The target is a helix-turn-helix domain protein from Rhodopseudomonas.

Target sequence: MSNRGARMVEAMQLRGVTKQHALAFAMGVNESTVTRWKNNGPISVDHAVLLCHTLDVSLDWFLTGRGRIDGHKAAAAGDSDESRLLTCIRRAEARMSERSKAHLIAFITSLCPEVSDL

Starting binder sequence: GEREPRAPRLSTAIKELMAEIARVVANMPYPEARKIVDLVLEIVDLGLTITAKRGLISKEQARQLLQIARDAGKRILAKVEAAN

Computed backbone of the complex, before any changes:
Amino acid sequence: MSNRGARMVEAMQLRGVTKQHALAFAMGVNESTVTRWKNNGPISVDHAVLLCHTLDVSLDWFLTGRGRIDGHKAAAAGDSDESRLLTCIRRAEARMSERSKAHLIAFITSLCPEVSDL
Amino acid sequence: GEREPRAPRLSTAIKELMAEIARVVANMPYPEARKIVDLVLEIVDLGLTITAKRGLISKEQARQLLQIARDAGKRILAKVEAAN
Repeated sequence: MSNRGARMVEAMQLRGVTKQHALAFAMGVNESTVTRWKNNGPISVDHAVLLCHTLDVSLDWFLTGRGRIDGHKAAAAGDSDESRLLTCIRRAEARMSERSKAHLIAFITSLCPEVSDL
Repeated sequence: GEREPRAPRLSTAIKELMAEIARVVANMPYPEARKIVDLVLEIVDLGLTITAKRGLISKEQARQLLQIARDAGKRILAKVEAAN
């Protein structure tokens, strides 16, 4: 089972963050701090959360090695609620007139502000 | 506004959506109308579930909003069935 520092490097490679300087800059820390983490040195809870947010990986996977690197996004055996919603929306759009689509869009827009980016 | 309640906006959007669906399915055979209403209710259910999980509405608000949609769906299908 890989250690936490090795998992950080794996996450960096997955997200195309190949330089420790780039990660340090994104997190607002010195590059030496990132080197410490690479060598499985101490990391605070706040930095672990920020690291996983920055690299968009599962905190549980990073801290424990269990589960999947993308486990925070969706269950591997089932579709996420977001994925199922998008599938249902596409099926509904195939059966709707342009007039009817406006009402569906209005509901989707009402769900949250971030929906406008989808 | 910063404190604008989301639940009233969602209630209005759900009611308007269900009214449009009522018009869309009014002259359809019951099996086709049922498929469309069920699909729309699934979209409403999933959307409300996601919104509640993100903390934007309470679980109780999501349940109440979903019941509004379900009640409208029942009325739509009853009308289509009577017309068939």

Nothing here is measured: all structures and effects on binding are a model's predictions.

What happens when the binder takes A13L in its first helix and E42I in its second? Predicted binding is weaker, so the starting design remains the parent, the best so far on which the next swaps are made. Leu13 reaches the target's Ala106 as well as Phe107, but binder Leu17 loses Phe107, and Ile42 only grazes target Cys88, where Glu42 rested. Either swap could be responsible.

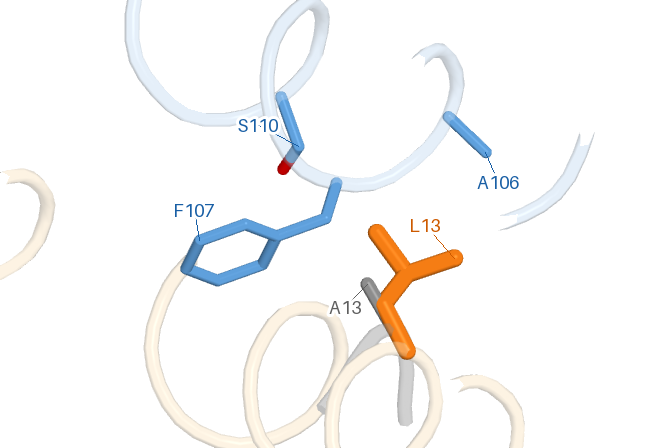
A13L beside target Ala106, Phe107 and Ser110, with the old side chain gray, the new one orange and target residues blue. In every panel, a dashed line is a polar contact in that particular model; the discussion ignores those that don't recur across predictions.

Does E2P, in the binder's opening loop, make a difference? Predicted affinity is about the same, and the swap is not kept. Neither side chain has a lasting contact with the target, although binder Arg6 gains a hydrogen bond to the backbone of target Leu111.

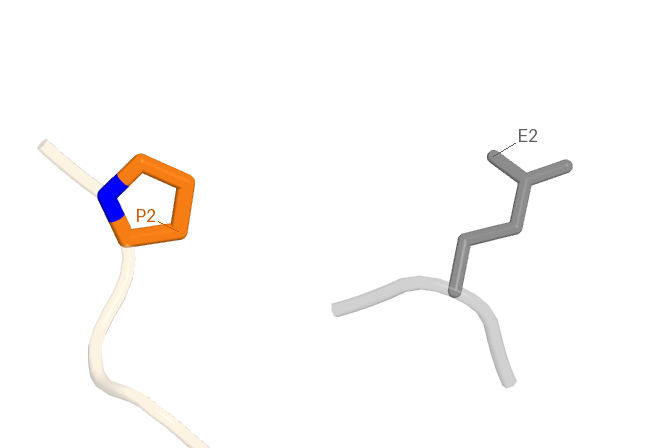
E2P, with the old binder laid onto the new pose and no target residue close enough to draw.

How does the binder fare with E20H in the first helix and L39E in the second? Predicted affinity is lower, and the parent stays. Glu20 hydrogen-bonded to target Ser100 and lay against His103, while Leu39 rested on target Cys88, Arg91 and Ala92. The new design cannot be placed reliably on the target, so its contacts are unknown. A charge in leucine's largely nonpolar site may be costly, as may the loss of Glu20.

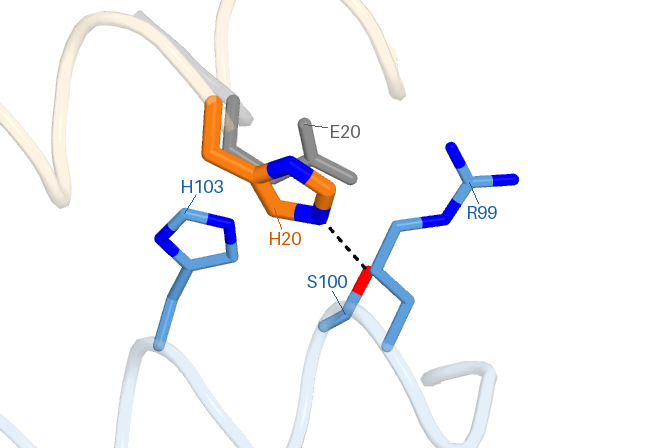
E20H with target Arg99, Ser100 and His103.

What about V24D in the first helix? Predicted binding is far stronger, and this design becomes the parent. Valine only brushed target Ser100, whereas aspartate hydrogen-bonds to it and to both the side chain and backbone of target Ser97. A polar residue seems to suit this hydroxyl-rich patch better than a greasy one. Among other shifts, binder Ile36 gains contact with target Arg95.

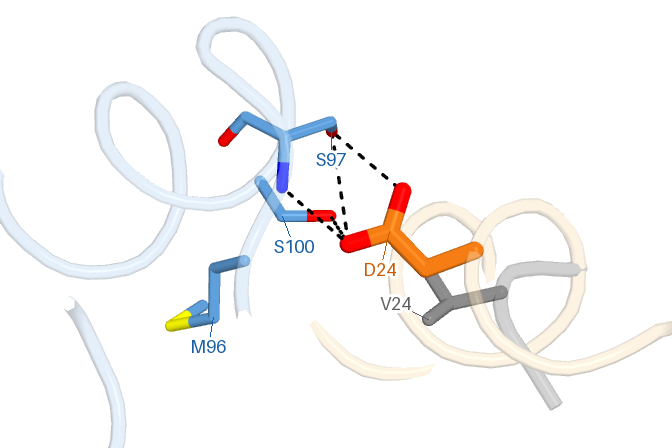
V24D with target Met96, Ser97 and Ser100.

With Asp24 in place, what comes of R9Y in the first helix and G47W in the second? Predicted affinity is much lower, and both are dropped. Tyr9 settles on target Ser110, which arginine hardly reached, while binder Leu10 loses that contact. Trp47 presses against target Leu85, Phe107, Ile108 and Leu111, where glycine only skimmed the two leucines. More contact need not mean a better fit: tryptophan may crowd a tight space, though its effect cannot be separated from the tyrosine's.

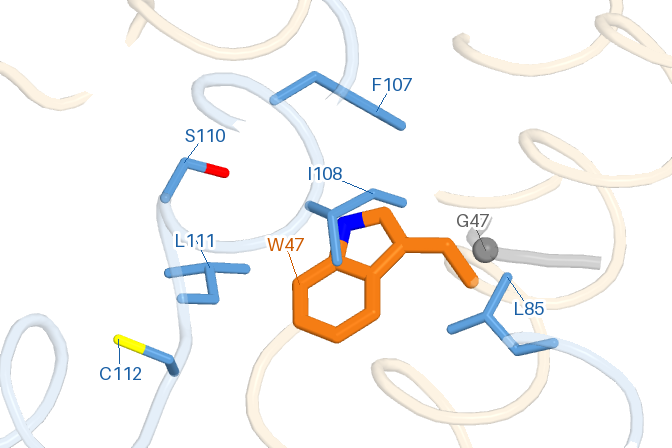
G47W among target Leu85, Phe107, Ile108 and Leu111.

Does reversing a charge in the opening loop with R3D matter? Predicted binding is essentially unchanged, and the parent is retained. Neither arginine nor aspartate holds on to the target here, which probably explains why the sign of the charge counts for little.

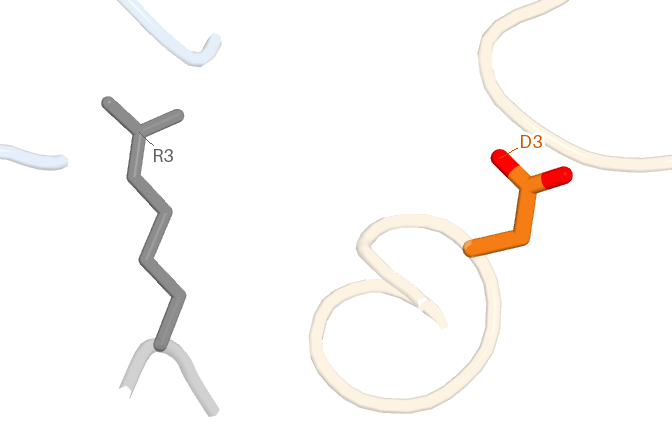
R3D, with the old binder overlaid on the new pose and no target residue near enough to show.

What follows from pairing R6V in the first helix with T51L in the second? The design has far weaker predicted binding and is set aside. Arg6 donated a hydrogen bond to the backbone of target Ser110, which valine's side chain cannot do. Leu51 leans on target Leu111, which threonine only grazed. The lost bond, the added bulk or both could be the cause.

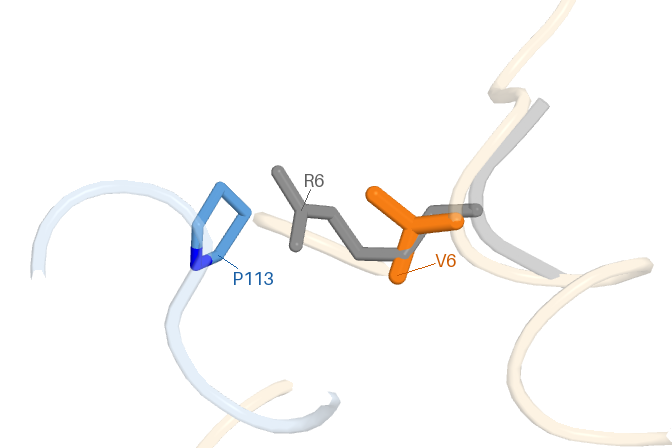
R6V near target Pro113, with the old binder laid onto the new pose.

What if E2P returns together with L10I in the first helix? Predicted affinity is higher, and both swaps join Asp24 in the new parent. Pro2 still makes no lasting contact. Ile10 keeps leucine's contacts with target Ser110 and Leu111 but gives up Phe107. Since E2P alone changed little in the starting design, L10I is the likelier source of the gain, although the contacts do not show why.

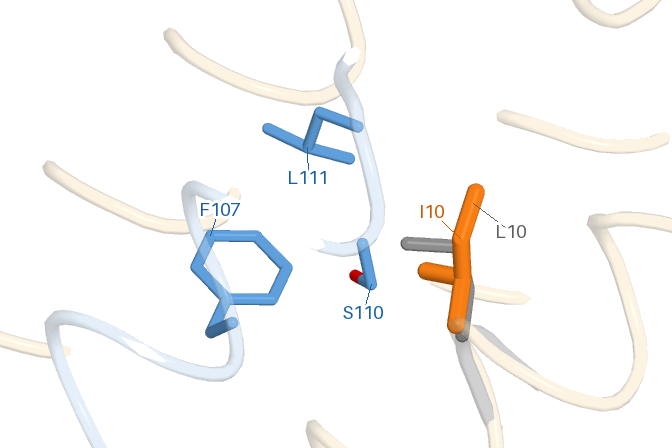
L10I with target Phe107, Ser110 and Leu111.

How do E16H in the first helix and I36E in the second compare with this parent? Predicted binding is about level, so neither is carried forward. His16 lies against target His103, which glutamate scarcely met. Glu36 stays on target Arg95 as isoleucine did, and binder Glu32 gains a salt bridge to that arginine. However, binder Arg54 loses its salt bridge to target Glu82, and binder Ile43 leaves target Leu104, so gains and losses may cancel.

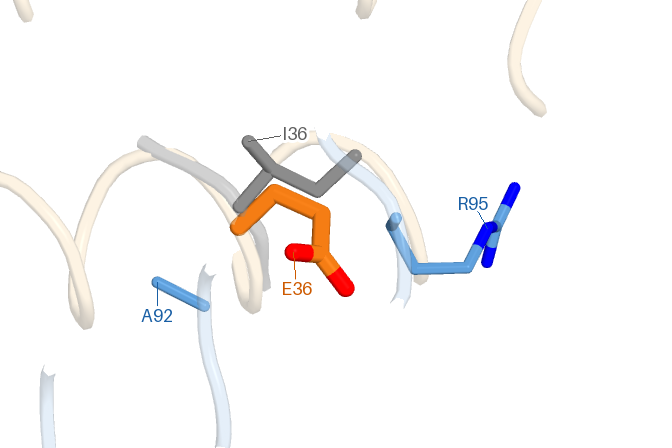
I36E beside target Ala92 and Arg95.

What is the effect of L17Q in the first helix combined with T51F? Predicted affinity is far lower, and the parent stands. Gln17 keeps leucine's contacts with target His103 and Leu104 and adds a hydrogen bond to the Leu104 backbone. Phe51 meets target Leu111 more fully than threonine, while binder Glu20 loses its backbone hydrogen bond with target Ser100. Burying a polar amide may cost more than its bond repays. Both designs that enlarge position 51 also fare badly, though neither isolates that swap.

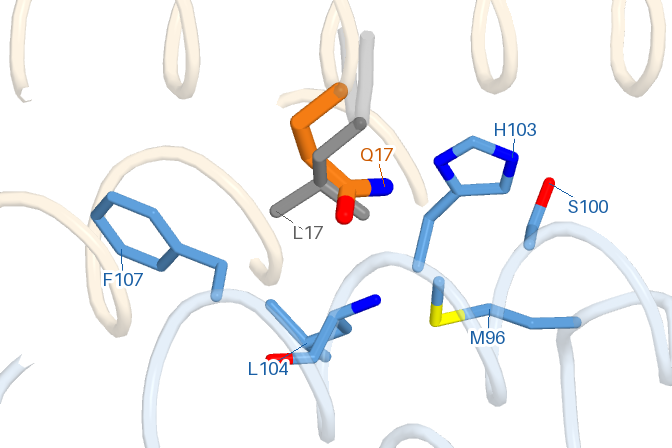
L17Q with target Met96, Ser100, His103, Leu104 and Phe107.

Where do I10L and E20K, both in the first helix, take the design? Predicted binding is much weaker, and neither is kept. Leu10 touches target Ser110 and Leu111 just as isoleucine did. Glu20 had a salt bridge with target Arg99 and contacts with Ser100 and His103, but Lys20 keeps only His103. A positive charge near Arg99 is plausibly unfavorable, although undoing L10I may account for part of the drop.

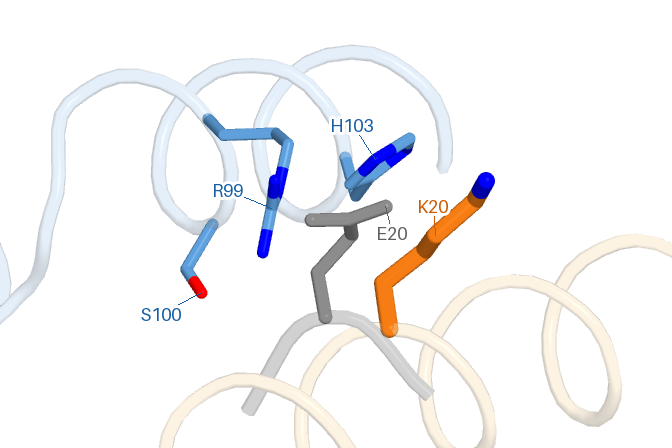
E20K beside target Arg99, Ser100 and His103.

And if the first helix takes L17F and E20S? Predicted affinity hardly moves, and the parent remains. Phe17 adds target Met96 to the His103 and Leu104 contacts that leucine made. Ser20 trades glutamate's salt bridge for hydrogen bonds to target Arg99 and Ser100, while binder Asp24 takes up a salt bridge with Arg99. The polar network appears able to rearrange at little net cost.

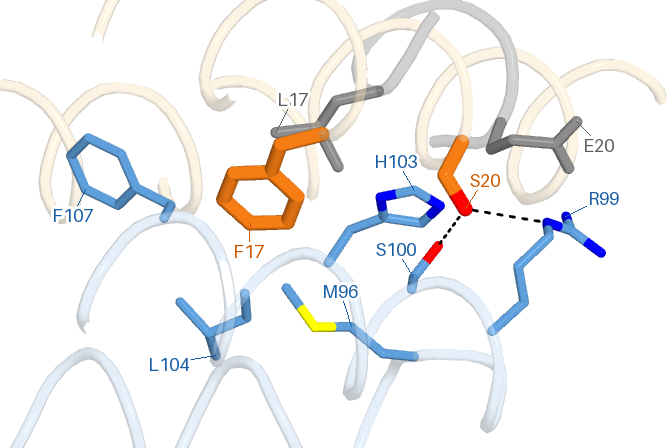
E20S and L17F with target Met96, Arg99, Ser100, His103 and Leu104.

What does the charge reversal E16R do? It leaves predicted binding about where it was and is not adopted. Arginine, like glutamate, only brushes target His103, which suggests that this position lies at the tolerant rim of the interface.

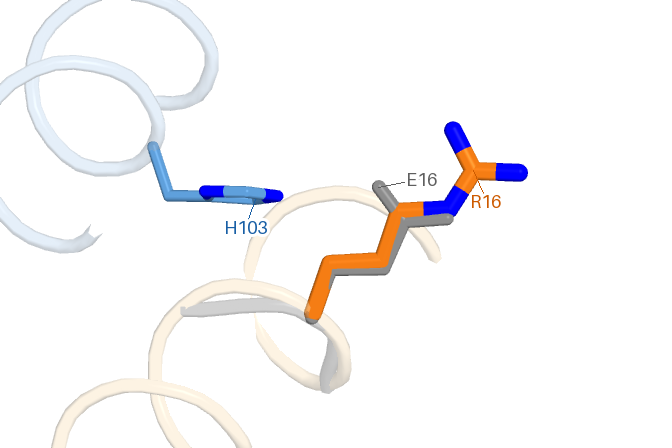
E16R near target His103, with the old binder overlaid on the new pose.

How does R6W fare on its own? Predicted affinity is lower, so arginine stays. In this parent, Arg6 hovers near target Ser110, Cys112, Pro113 and Glu114. Tryptophan rests on Pro113, while binder Leu46 loses contact with target Asp81. A flexible, positive side chain may suit this loop and its acidic Glu114 better than a large aromatic one.

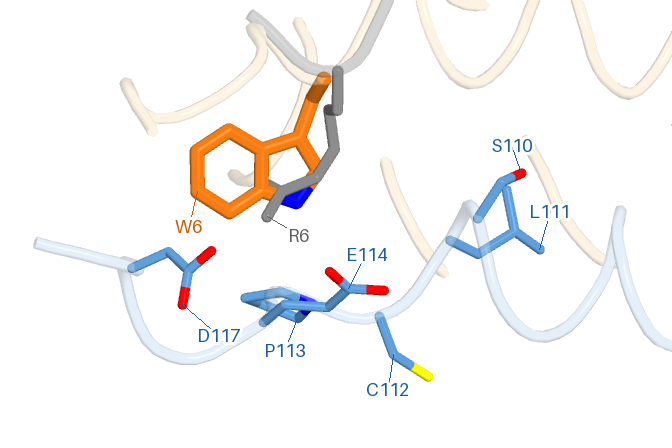
R6W with target Ser110, Cys112, Pro113 and Glu114.

What happens with L46Q in the second helix? Predicted binding weakens, and the swap is discarded. Leucine spans target Asp81, Arg84 and Leu85, whereas glutamine keeps only Leu85. Even charged residues offer carbon-rich stems to pack against, and a polar amide probably covers them less well.

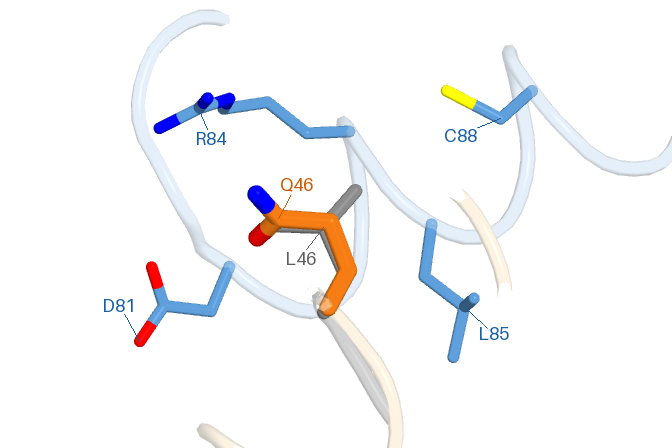
L46Q with target Asp81, Arg84, Leu85 and Cys88.

And L46W at the same position? Predicted affinity is again lower than the parent's, and leucine is retained. Tryptophan touches the same target residues, Asp81, Arg84 and Leu85, so the contacts do not explain the loss. Together with the glutamine result, this suggests that size and shape matter here as well as nonpolar character.

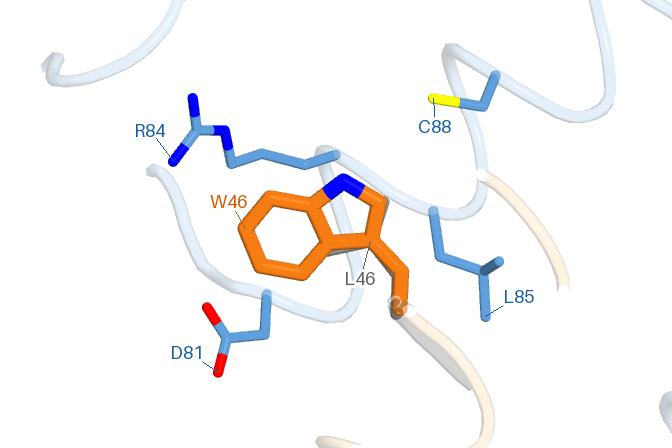
L46W with target Asp81, Arg84, Leu85 and Cys88.

What results from I43W and L46H, a turn apart on the second helix? Predicted binding is far weaker, and the parent is unchanged. Ile43 nestled among target Leu85, Cys88, Ile89 and Leu104, with Leu46 alongside. No dependable arrangement of the new complex emerges, so its contacts cannot be read. Tryptophan may overfill that site, but the other replacements of Leu46 were costly alone, and histidine could be too.

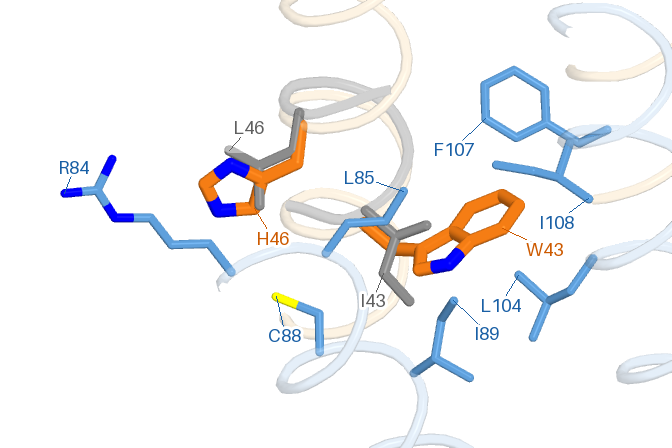
I43W and L46H with target Arg84, Leu85, Cys88, Ile89 and Leu104.

How does D24S compare with the parent? Predicted affinity is about equal, and aspartate stays. Serine gives up the hydrogen bonds to target Ser97 and Ser100 and only grazes the latter. Meanwhile, binder Leu17 regains target Phe107, and binder Glu20 exchanges its backbone hydrogen bond with Ser100 for a side-chain one. The benefit of V24D may therefore owe more to replacing valine with a small polar residue than to aspartate's particular bonds.

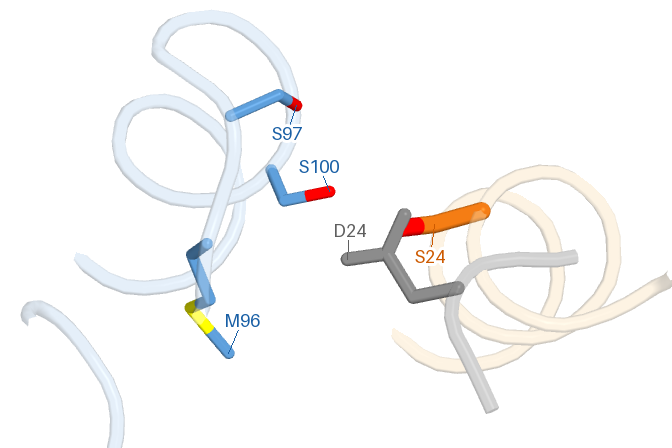
D24S with target Met96, Ser97 and Ser100.

The best design overall carries E2P, L10I and V24D. Its predicted binding is far stronger than the starting design's, and its interface is modelled with confidence.

Best binder sequence: GPREPRAPRISTAIKELMAEIARDVANMPYPEARKIVDLVLEIVDLGLTITAKRGLISKEQARQLLQIARDAGKRILAKVEAAN

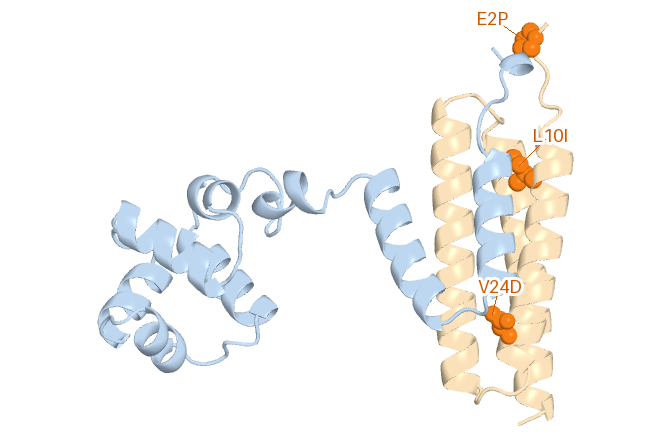
The whole complex, with the target pale blue, the binder pale orange and the side chains changed by E2P, L10I and V24D as orange spheres.

Against this target, the predictions favor two helices with a closely fitted nonpolar core and polar edges. On the binder's first helix, Ile10, Ala13, Ile14 and Leu17 cover target His103, Leu104, Phe107, Ser110 and Leu111. On the second, Leu39, Ile43, Leu46 and Ile50 follow the target helix around Leu85, Cys88 and Ala92, and Val44 meets Phe107. Binder Glu42, Lys53, Arg54 and Arg9 form salt bridges with target Arg84, Asp81, Glu82 and Glu114, respectively.

The clearest predicted preferences are a small polar residue, aspartate or serine, at binder position 24, leucine over glutamine or tryptophan at 46, and arginine over tryptophan at 6. Isoleucine is probably preferred at 10, and position 20 seems to want a partner for target Arg99 and Ser100, such as glutamate or serine. Positions 2, 3 and 16 tolerate the swaps tried. On the less certain evidence of paired swaps, the predictions also favor avoiding extra bulk at 43, 47 and 51, polar residues at 17 and 39, and a positive charge at 20.